# Reading an antibody interface on a Streptomyces peptidoglycan-binding protein

The target is a peptidoglycan-binding domain-containing protein from an unclassified Streptomyces, possibly just one domain of it. The site combines helical surfaces with an adjoining loop.

Target sequence: MGPGDRGAAVTHLQVLLFDQGKTYVSTTGVYDSATVRAVREIQREHGITGDRPGYYGPATRAALEAG

Starting antibody Fv: VH: QVQLVQSGAEVKKPGSSVKVSCKASGGTSNKVPTSWVRQAPGQGLEWMGWIVSIDGKTNYAQKFQGRVIITADESSNTAYMELNSLKSEDTAVYYCAKGTIDYSSSSPSRNTNWFQIWGQGTMVTVSS VL: DIVLTQTPLSLPVSLGDQASISCRSSQSLLSLLGNNRLHWYLQKPGQSPKLLIYKASNRDSGVPDRFSGSGSGTDFTLKISRVEAEDLGVYFCSQTLRPEIYTFGAGTKLELK

Here is the predicted structure of the unmutated complex.
């Protein structure tokens, strides 16, 4: 998932980001700038290099959803 | 360390508007939302909405949608709550409140969404 | 909206008593991370609310250990093991499960008999 995507999968990601302390994220269902920023922060915090910065790929998903 | 200081009490007529300010000092983040919560005399607490200053995004409680405007001025670390079309039932103390940065985490981007910091409150009286 | 129902609304006590306050949520407050987004505040007369407990059971910094929170999902309890005069006031539960809407219980007034 990445910028501009929309739907239930994006909403689920946004809930996960909010629960992780990205308290500036709303559950809009749109992969907006706040969602991009939060994903990039998660990637930085977990040292994720396997996904594009700000894109919710397999490596980022494994880190966020495993924990 | 972090403090929220609100503007002074106001007396308003029905049908008018009020704008309350909330200035943050200390180590707050533009990624931590500022909430507005009101309390009518002798009543409970009512969440009105929040704003995050990094992008100006807001969420409003449905009850206030269309009447409340929450804004922020990042350069002055000040949030504002404007309530329009005032009625006598809007007589209340208005608080700003926010969470903090979670320094116990290795992640400086983690913030709390429970209200660790409260302003002193601003009494708004609406009388005819 | 998530409704929080507090019981009792008034709790008369003597100093040194144990006090117990209930908060029931209309929906589960468990986050996707498995922690409860239910918090407790004390408001003393003439003051702003003050955080006591966050995420159901965690005491905020400086809160005495006579305060404890418990519960999960929809049913939560705040206990005070030995009530002191400084504990008198109104206790509110609050939920922050989703960013779109936060809610408070109606409050429980802890007061002397």
């Amino acid at each position: 998932m990445g910028p501009g995507d929309r739907g239930a999968a994006v909403t689920h990601l946004q809930v996960l980001l909010f629960d992780q302390g990205k308290t500036y994220v709303s559950t809009t269902g749109v992969y907006d700038s706040a969602t991009v920023r939060a994903v990039r922060e998660i990637q930085r915090e977990h040292g994720i290099t396997g996904d594009r910065p700000g894109y919710y790929g397999p490596a980022t998903r494994a880190a966020l959803e495993a924990g | 360390q972090v403090q929220l200081v609100q503007s002074g009490a106001e007396v308003k007529k029905p049908g008018s508007s009020v704008k309350v300010s909330c200035k943050a000092s200390g180590g707050t983040s533009n990624k931590v939302p500022t909430s507005w919560v009101r309390q009518a005399p002798g009543q409970g607490l009512e969440w009105m909405g929040w704003i995050v200053s990094i992008d100006g995004k807001t969420n409003y409680a449905q009850k206030f949608q269309g009447r409340v405007i929450i804004t922020a001025d990042e350069s002055s670390n000040t949030a504002y709550m404007e309530l329009n079309s005032l009625k006598s039932e809007d007589t209340a103390v208005y608080y700003c409140a926010k969470g903090t940065i979670d320094y116990s985490s290795s992640s400086p981007s983690r913030n709390t969404n429970w209200f660790q910091i409260w302003g002193q409150g601003t009494m708004v009286t609406v009388s005819s | 909206d998530i409704v929080l129902t507090q019981t009792p609304l008034s709790l008369p006590v003597s100093l040194g008593d144990q006090a117990s306050i209930s908060c029931r949520s209309s929906q589960s407050l468990l986050s996707l991370l498995g922690n409860n987004r239910l918090h407790w505040y004390l408001q003393k007369p003439g003051q702003s609310p003050k955080l006591l407990i966050y995420k159901a059971s965690n005491r905020d910094s400086g809160v005495p250990d006579r305060f404890s929170g418990s519960g999960s999902g929809t049913d939560f309890t705040l206990k005070i093991s030995r009530v002191e005069a400084e504990d008198l006031g109104v206790y509110f539960c609050s939920q922050t499960l989703r960013p779109e809407i936060y809610t408070f219980g109606a409050g429980t007034k802890l007061e002397l008999k």

Binder residues are marked HC (heavy chain) or LC (light chain), and unmarked residues belong to the target. Numbering runs sequentially along each chain. Every structure and binding outcome here is predicted from a modeled interface, not measured. Each design is compared with the parent, the best design so far.

Initially, the LC loops cover the helix from H12 to Q20 and reach S26 and T27. The HC loops meet T23, Y24 and the helix bearing R37, E41 and E45.

## HC W50E/R110Q

Following HC W50E/R110Q, the binder is predicted to bind much less tightly. In the parent, HC W50 grazes T23, Y24 and S26, while HC R110 hydrogen-bonds to Q20. The mutant has no reliable pose, so neither replacement can be singled out.

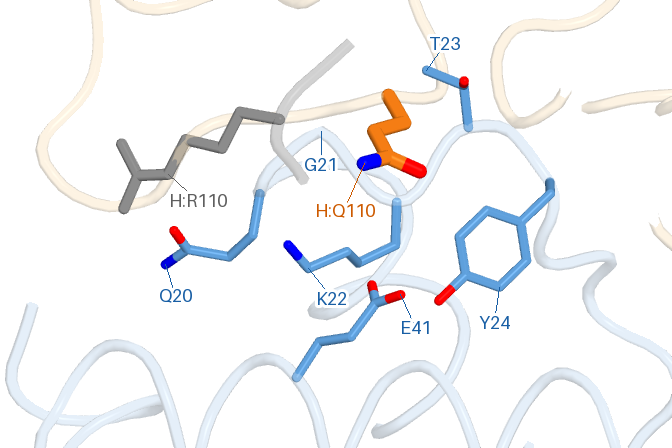
HC R110Q is overlaid on the parent's pose near Q20 and G21, with the old side chain gray, the new orange and target residues blue. Here and below, any dashes link polar atoms that lie close in one sampled model; a bond that most other predictions lack is treated as absent in the text.

## HC T112W/LC L33R

The binder is altered by HC T112W/LC L33R, and its predicted grip loosens greatly. HC T112 only brushes T23, whereas tryptophan contacts F18, D19, G21 and T23. LC L33 rests against D19 and Q20, but arginine reaches L16 and G67 instead. The pose shifts, and HC K31 loses its Y24 packing and E41 salt bridge. The added bulk may displace more than it contributes.

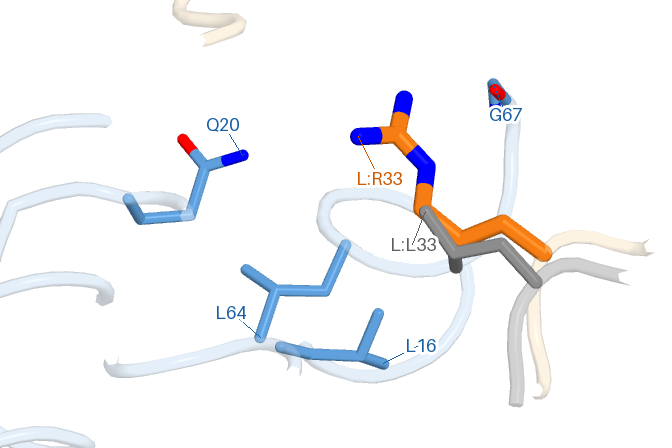
LC L33R is shown near L16, Q20 and G67, with the parent overlaid on the new pose.

## HC S107G/R110K/Q116E

When HC S107G/R110K/Q116E is introduced, predicted binding holds steady. Glycine drops HC S107's faint contact with E45, and HC position 116 stays off the target. Lysine keeps HC R110's positive charge and packs against Q20 without the hydrogen bond, which appears dispensable here.

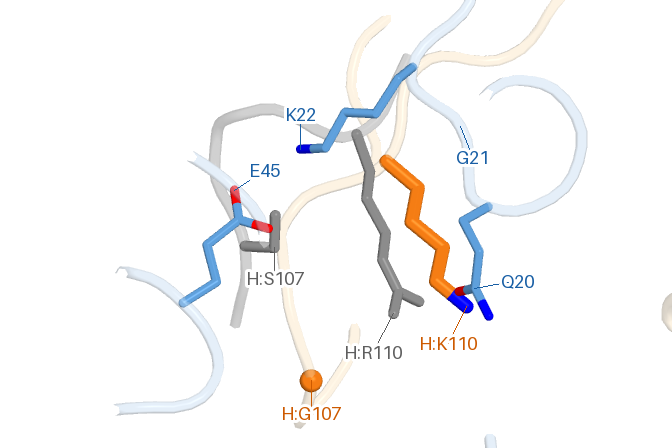
HC R110K and HC S107G are shown with Q20, G21, K22 and E45.

## HC R110Y/LC P99Q

With HC R110Y/LC P99Q, the binder is expected to bind far more weakly, and no dependable pose emerges. The pair removes HC R110, the partner of Q20, and LC P99, whose compact ring fits against F18, S26 and T27. Either loss could matter.

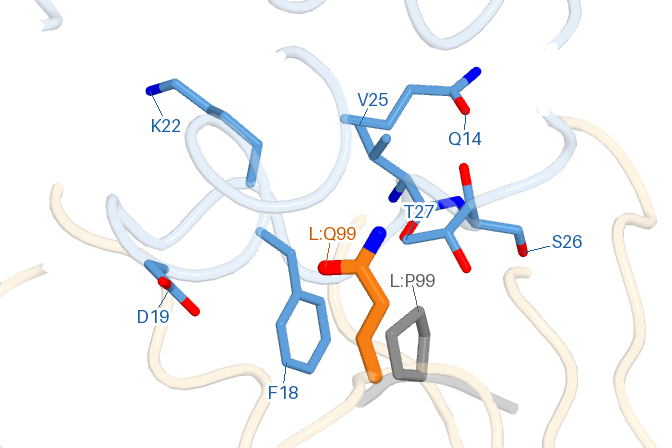
LC P99Q is overlaid on the parent's pose beside F18, S26 and T27.

## LC L33F

LC L33F alters the binder, sharply loosening its modeled grip. The leucine lies against D19 and Q20, while the phenylalanine version finds no convincing pose. A larger, wholly nonpolar side chain may suit these polar neighbors poorly.

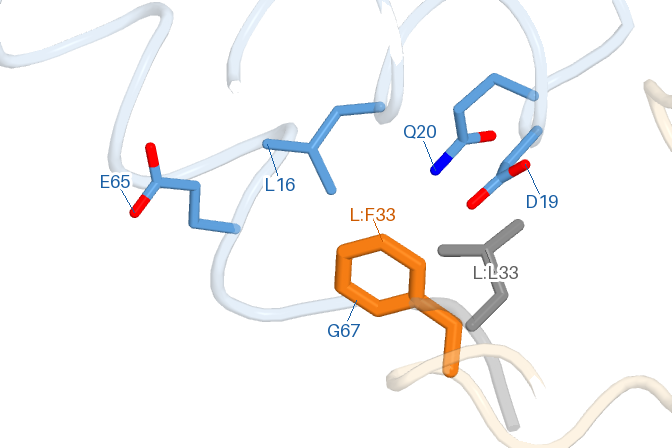
LC L33F is overlaid on the parent's pose near L16, D19 and Q20.

## HC S109Y/LC L32Y

When HC S109Y/LC L32Y enters the parent, predicted binding barely changes. LC Y32 preserves the leucine's packing on H12, V15 and L16 and its backbone hydrogen bond to D19. HC Y109 trades serine's hydrogen bond to E45 for packing on E41. HC R110 gains a salt bridge to E45, possibly compensating.

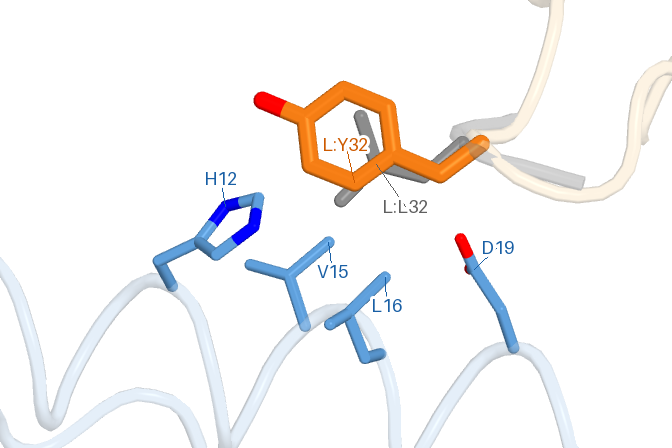
LC L32Y is shown with H12, V15, L16 and D19.

## HC N113E/LC Y102F

Following HC N113E/LC Y102F, binding is predicted to be much weaker, with no trustworthy pose. Both original residues touch F18, and HC N113 also touches T23. Burying a charge beside an aromatic ring could be costly, but the lost tyrosine hydroxyl may contribute too.

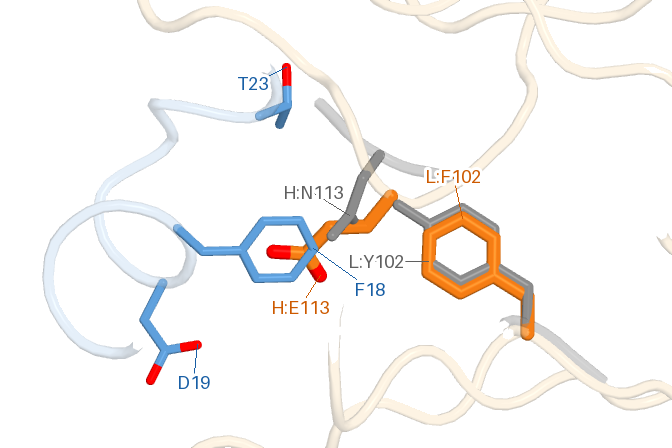
HC N113E and LC Y102F are overlaid on the parent's pose near F18, D19 and T23.

## HC R110K/N113L

The binder receives HC R110K/N113L, and its computed grip slackens considerably. HC K110 loses Q20, while HC L113 still packs on F18 and T23. Because the lysine was tolerated earlier, suspicion falls on the leucine, although its contacts reveal no defect.

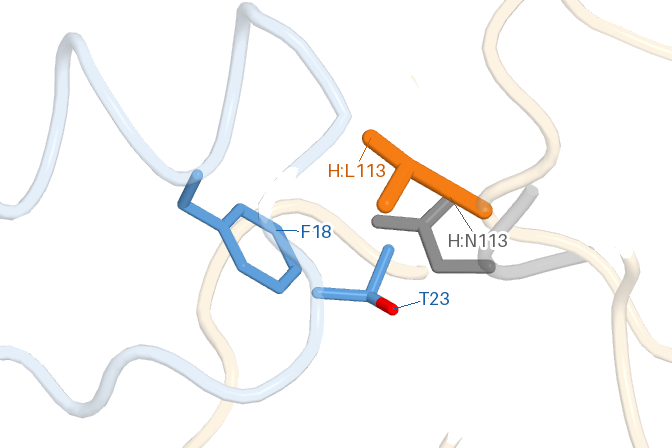
HC N113L is shown beside F18 and T23.

## HC S109G/LC P99D

When HC S109G/LC P99D is introduced, predicted binding declines steeply and the pose becomes uncertain. Glycine cannot make serine's side-chain hydrogen bond to E45, and aspartate puts a charge where proline met F18. Both replacements of LC P99 accompany large losses, suggesting that its ring matters, though neither is tested alone.

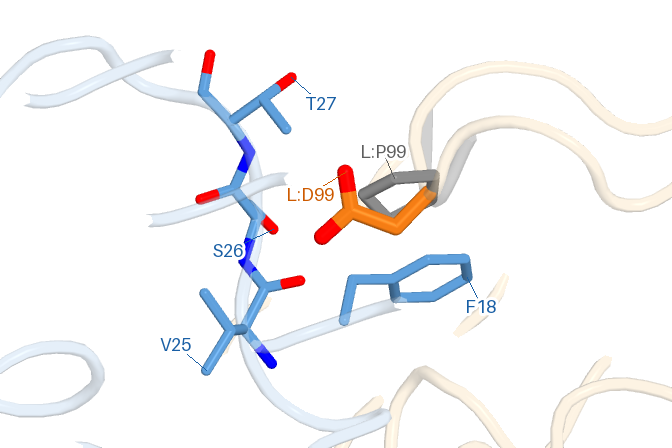
LC P99D is overlaid on the parent's pose near F18, S26 and T27.

## HC V52I/S107K/N113A

After HC V52I/S107K/N113A, the binder is expected to hold far less tightly. The mutations enlarge the residue against Y24, place a lysine near E45 and shorten the side chain against F18 and T23. Without a credible pose, their effects cannot be separated.

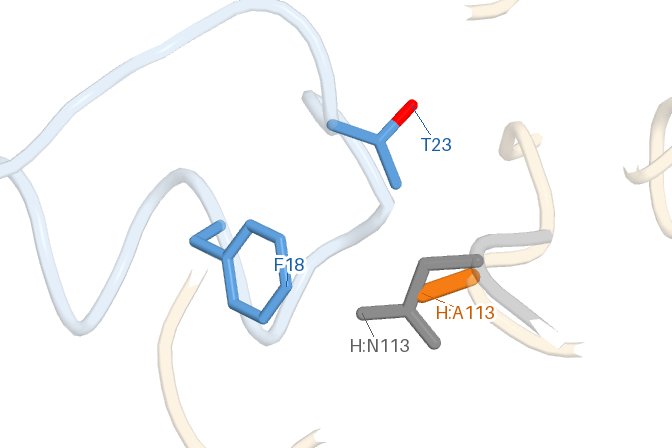
HC N113A is shown with F18 and T23.

## LC L32F

The binder is changed by LC L32F, and its predicted grip weakens greatly. Phenylalanine keeps H12 and L16 and reaches E65, but loses V15 and the backbone hydrogen bond to D19. The HC hydrogen bonds to Q20 and E45 also disappear. The earlier tyrosine design kept the local contacts, so ring size alone seems an insufficient explanation.

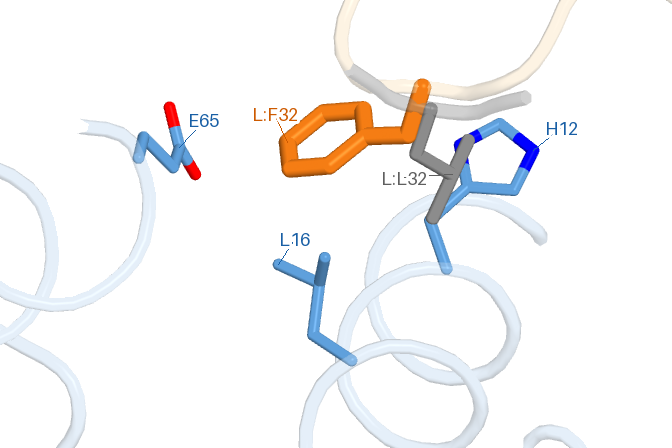
LC L32F is shown near H12, L16 and E65, with the parent overlaid on the new pose.

## HC N59Y/N113V

When HC N59Y/N113V is introduced, modeled binding falls markedly. HC N59's hydrogen bond to S26 and HC N113's packing on F18 and T23 vanish, and neither replacement holds a contact. The pose shifts, also separating HC I54 from R37 and LC Y102 from F18.

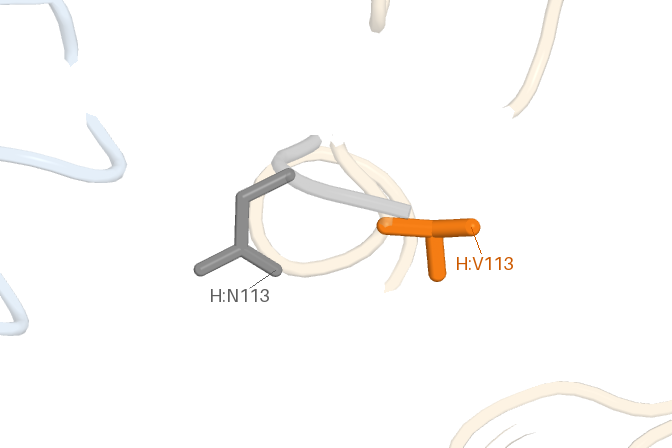
HC N113V is shown with the parent overlaid on the new pose and no target residue close enough to draw.

## LC L33Y

Following LC L33Y, the binder is predicted to bind more tightly, and this design becomes the parent. Tyrosine retains the leucine's D19 and Q20 contacts, adds L16 and G67, and hydrogen-bonds to the L64 backbone. Since phenylalanine fared badly, the hydroxyl probably makes the difference by anchoring the ring.

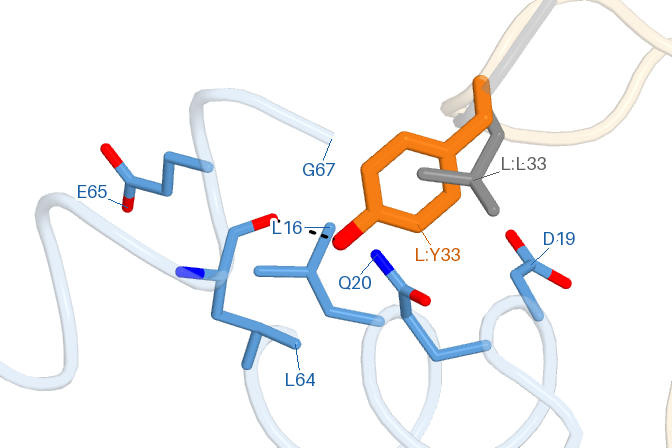
LC L33Y is shown with L16, D19, Q20, L64 and G67.

## HC K57N/LC R37Y

The binder is altered by HC K57N/LC R37Y. Its predicted grip tightens, and both mutations carry forward. HC position 57 gives up a salt bridge to D32 and now just skims A34. LC R37 bonded to the backbone of D19, whereas tyrosine packs against D19 and hydrogen-bonds to its side chain. LC S31, LC N35 and the LC Y33 backbone also gain bonds to D19, while LC L32 loses its own, along with V15. This network of neutral donors plausibly explains the gain, but neither mutation is isolated.

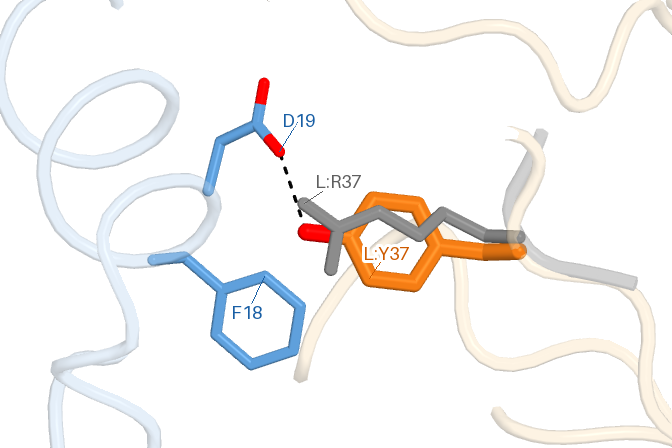
LC R37Y is shown beside F18 and D19.

## HC T28S/P108R/LC L30V

When HC T28S/P108R/LC L30V is introduced, predicted binding stays level, and the parent is retained. HC position 28 and LC position 30 make no lasting contact before or after. HC R108 loses proline's packing on E45 and forms no salt bridge, so that packing seems to matter little.

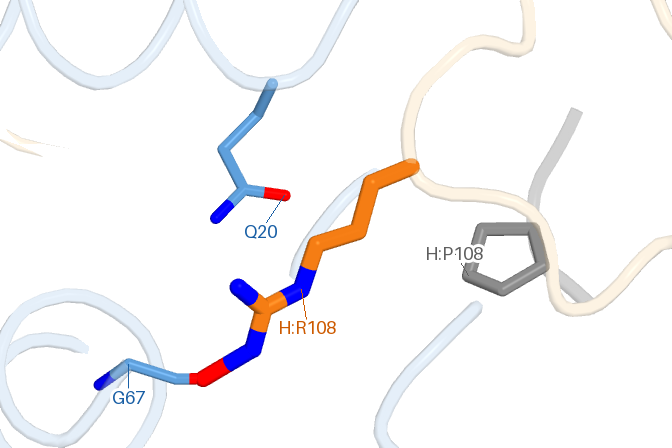
HC P108R is shown near Q20 and G67, with the parent overlaid on the new pose.

## LC E100S

Following LC E100S, the binder is expected to bind much less tightly. Glutamate packs on T27 and hydrogen-bonds to both its backbone and side chain. Serine hardly reaches T27, and HC N59 loses its bond to S26. The long acceptor side chain apparently secures this stretch of loop.

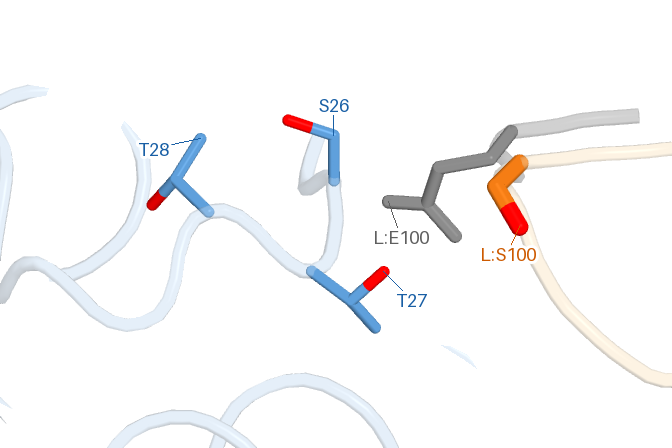
LC E100S is shown with S26, T27 and T28.

## HC V52A/I54F/N113P

The binder takes on HC V52A/I54F/N113P, and its predicted grip tightens, making this the parent. HC A52 largely withdraws from Y24, while HC F54 adds Y24 to the isoleucine's R37 contact. HC W50 now packs on Y24 too, and HC N57 hydrogen-bonds to the Y24 backbone and S26. HC P113 keeps F18 and T23, although HC N111 loses T23. Alanine may make room for the aromatic rings, and proline may stiffen its loop, but the credit belongs to the combination.

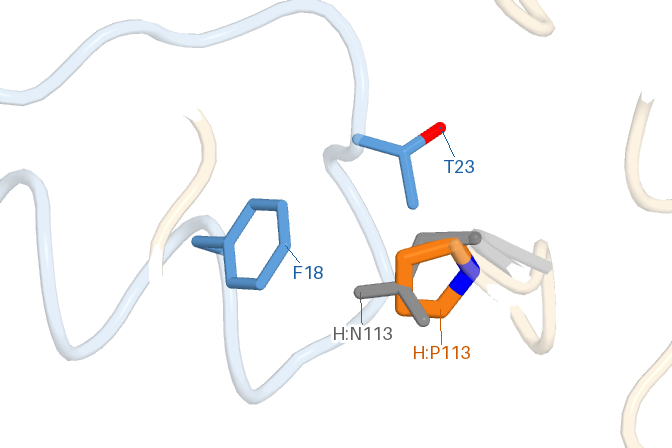
HC N113P is shown against F18 and T23.

## The resulting design

The best design combines HC V52A/I54F/K57N/N113P with LC L33Y/R37Y. It is predicted to bind far better than the start, with a confidently modeled interface.

Final sequence: VH: QVQLVQSGAEVKKPGSSVKVSCKASGGTSNKVPTSWVRQAPGQGLEWMGWIASFDGNTNYAQKFQGRVIITADESSNTAYMELNSLKSEDTAVYYCAKGTIDYSSSSPSRNTPWFQIWGQGTMVTVSS VL: DIVLTQTPLSLPVSLGDQASISCRSSQSLLSLYGNNYLHWYLQKPGQSPKLLIYKASNRDSGVPDRFSGSGSGTDFTLKISRVEAEDLGVYFCSQTLRPEIYTFGAGTKLELK

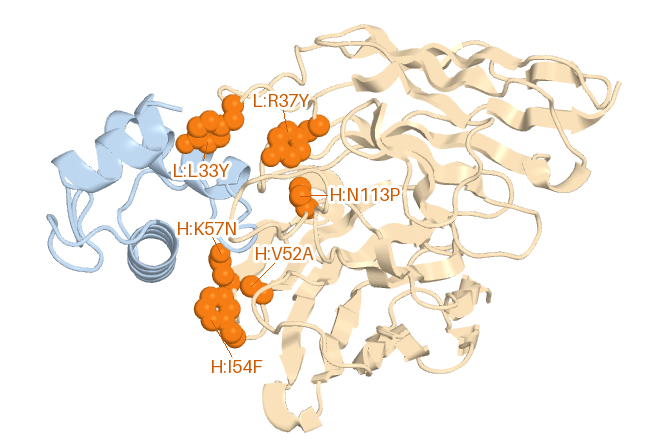
The final complex shows the target in pale blue, the binder in pale orange and the mutated side chains as orange spheres.

## What the predictions favor

Around D19, the predictions favor neutral hydrogen-bond donors: LC S31, LC N35 and LC Y37. LC Y33 adds a ring against L16 and Q20 and a bond to the L64 backbone. T27 favors a long acceptor, LC E100, while S26 pairs with the amides of HC N57 and HC N59.

F18 is covered by LC P99, HC P113 and LC Y102. Y24 accepts aromatic packing from HC W50 and HC F54 beside a small HC A52, and HC K31 supplies a positive partner for E41.

The clearest changes to avoid are phenylalanine at LC 32 or 33 and serine at LC 100, each predicted to weaken binding on its own. Replacing LC P99, or using glutamate, leucine, alanine or valine at HC 113, also looks unfavorable, though that evidence comes only from combined mutations.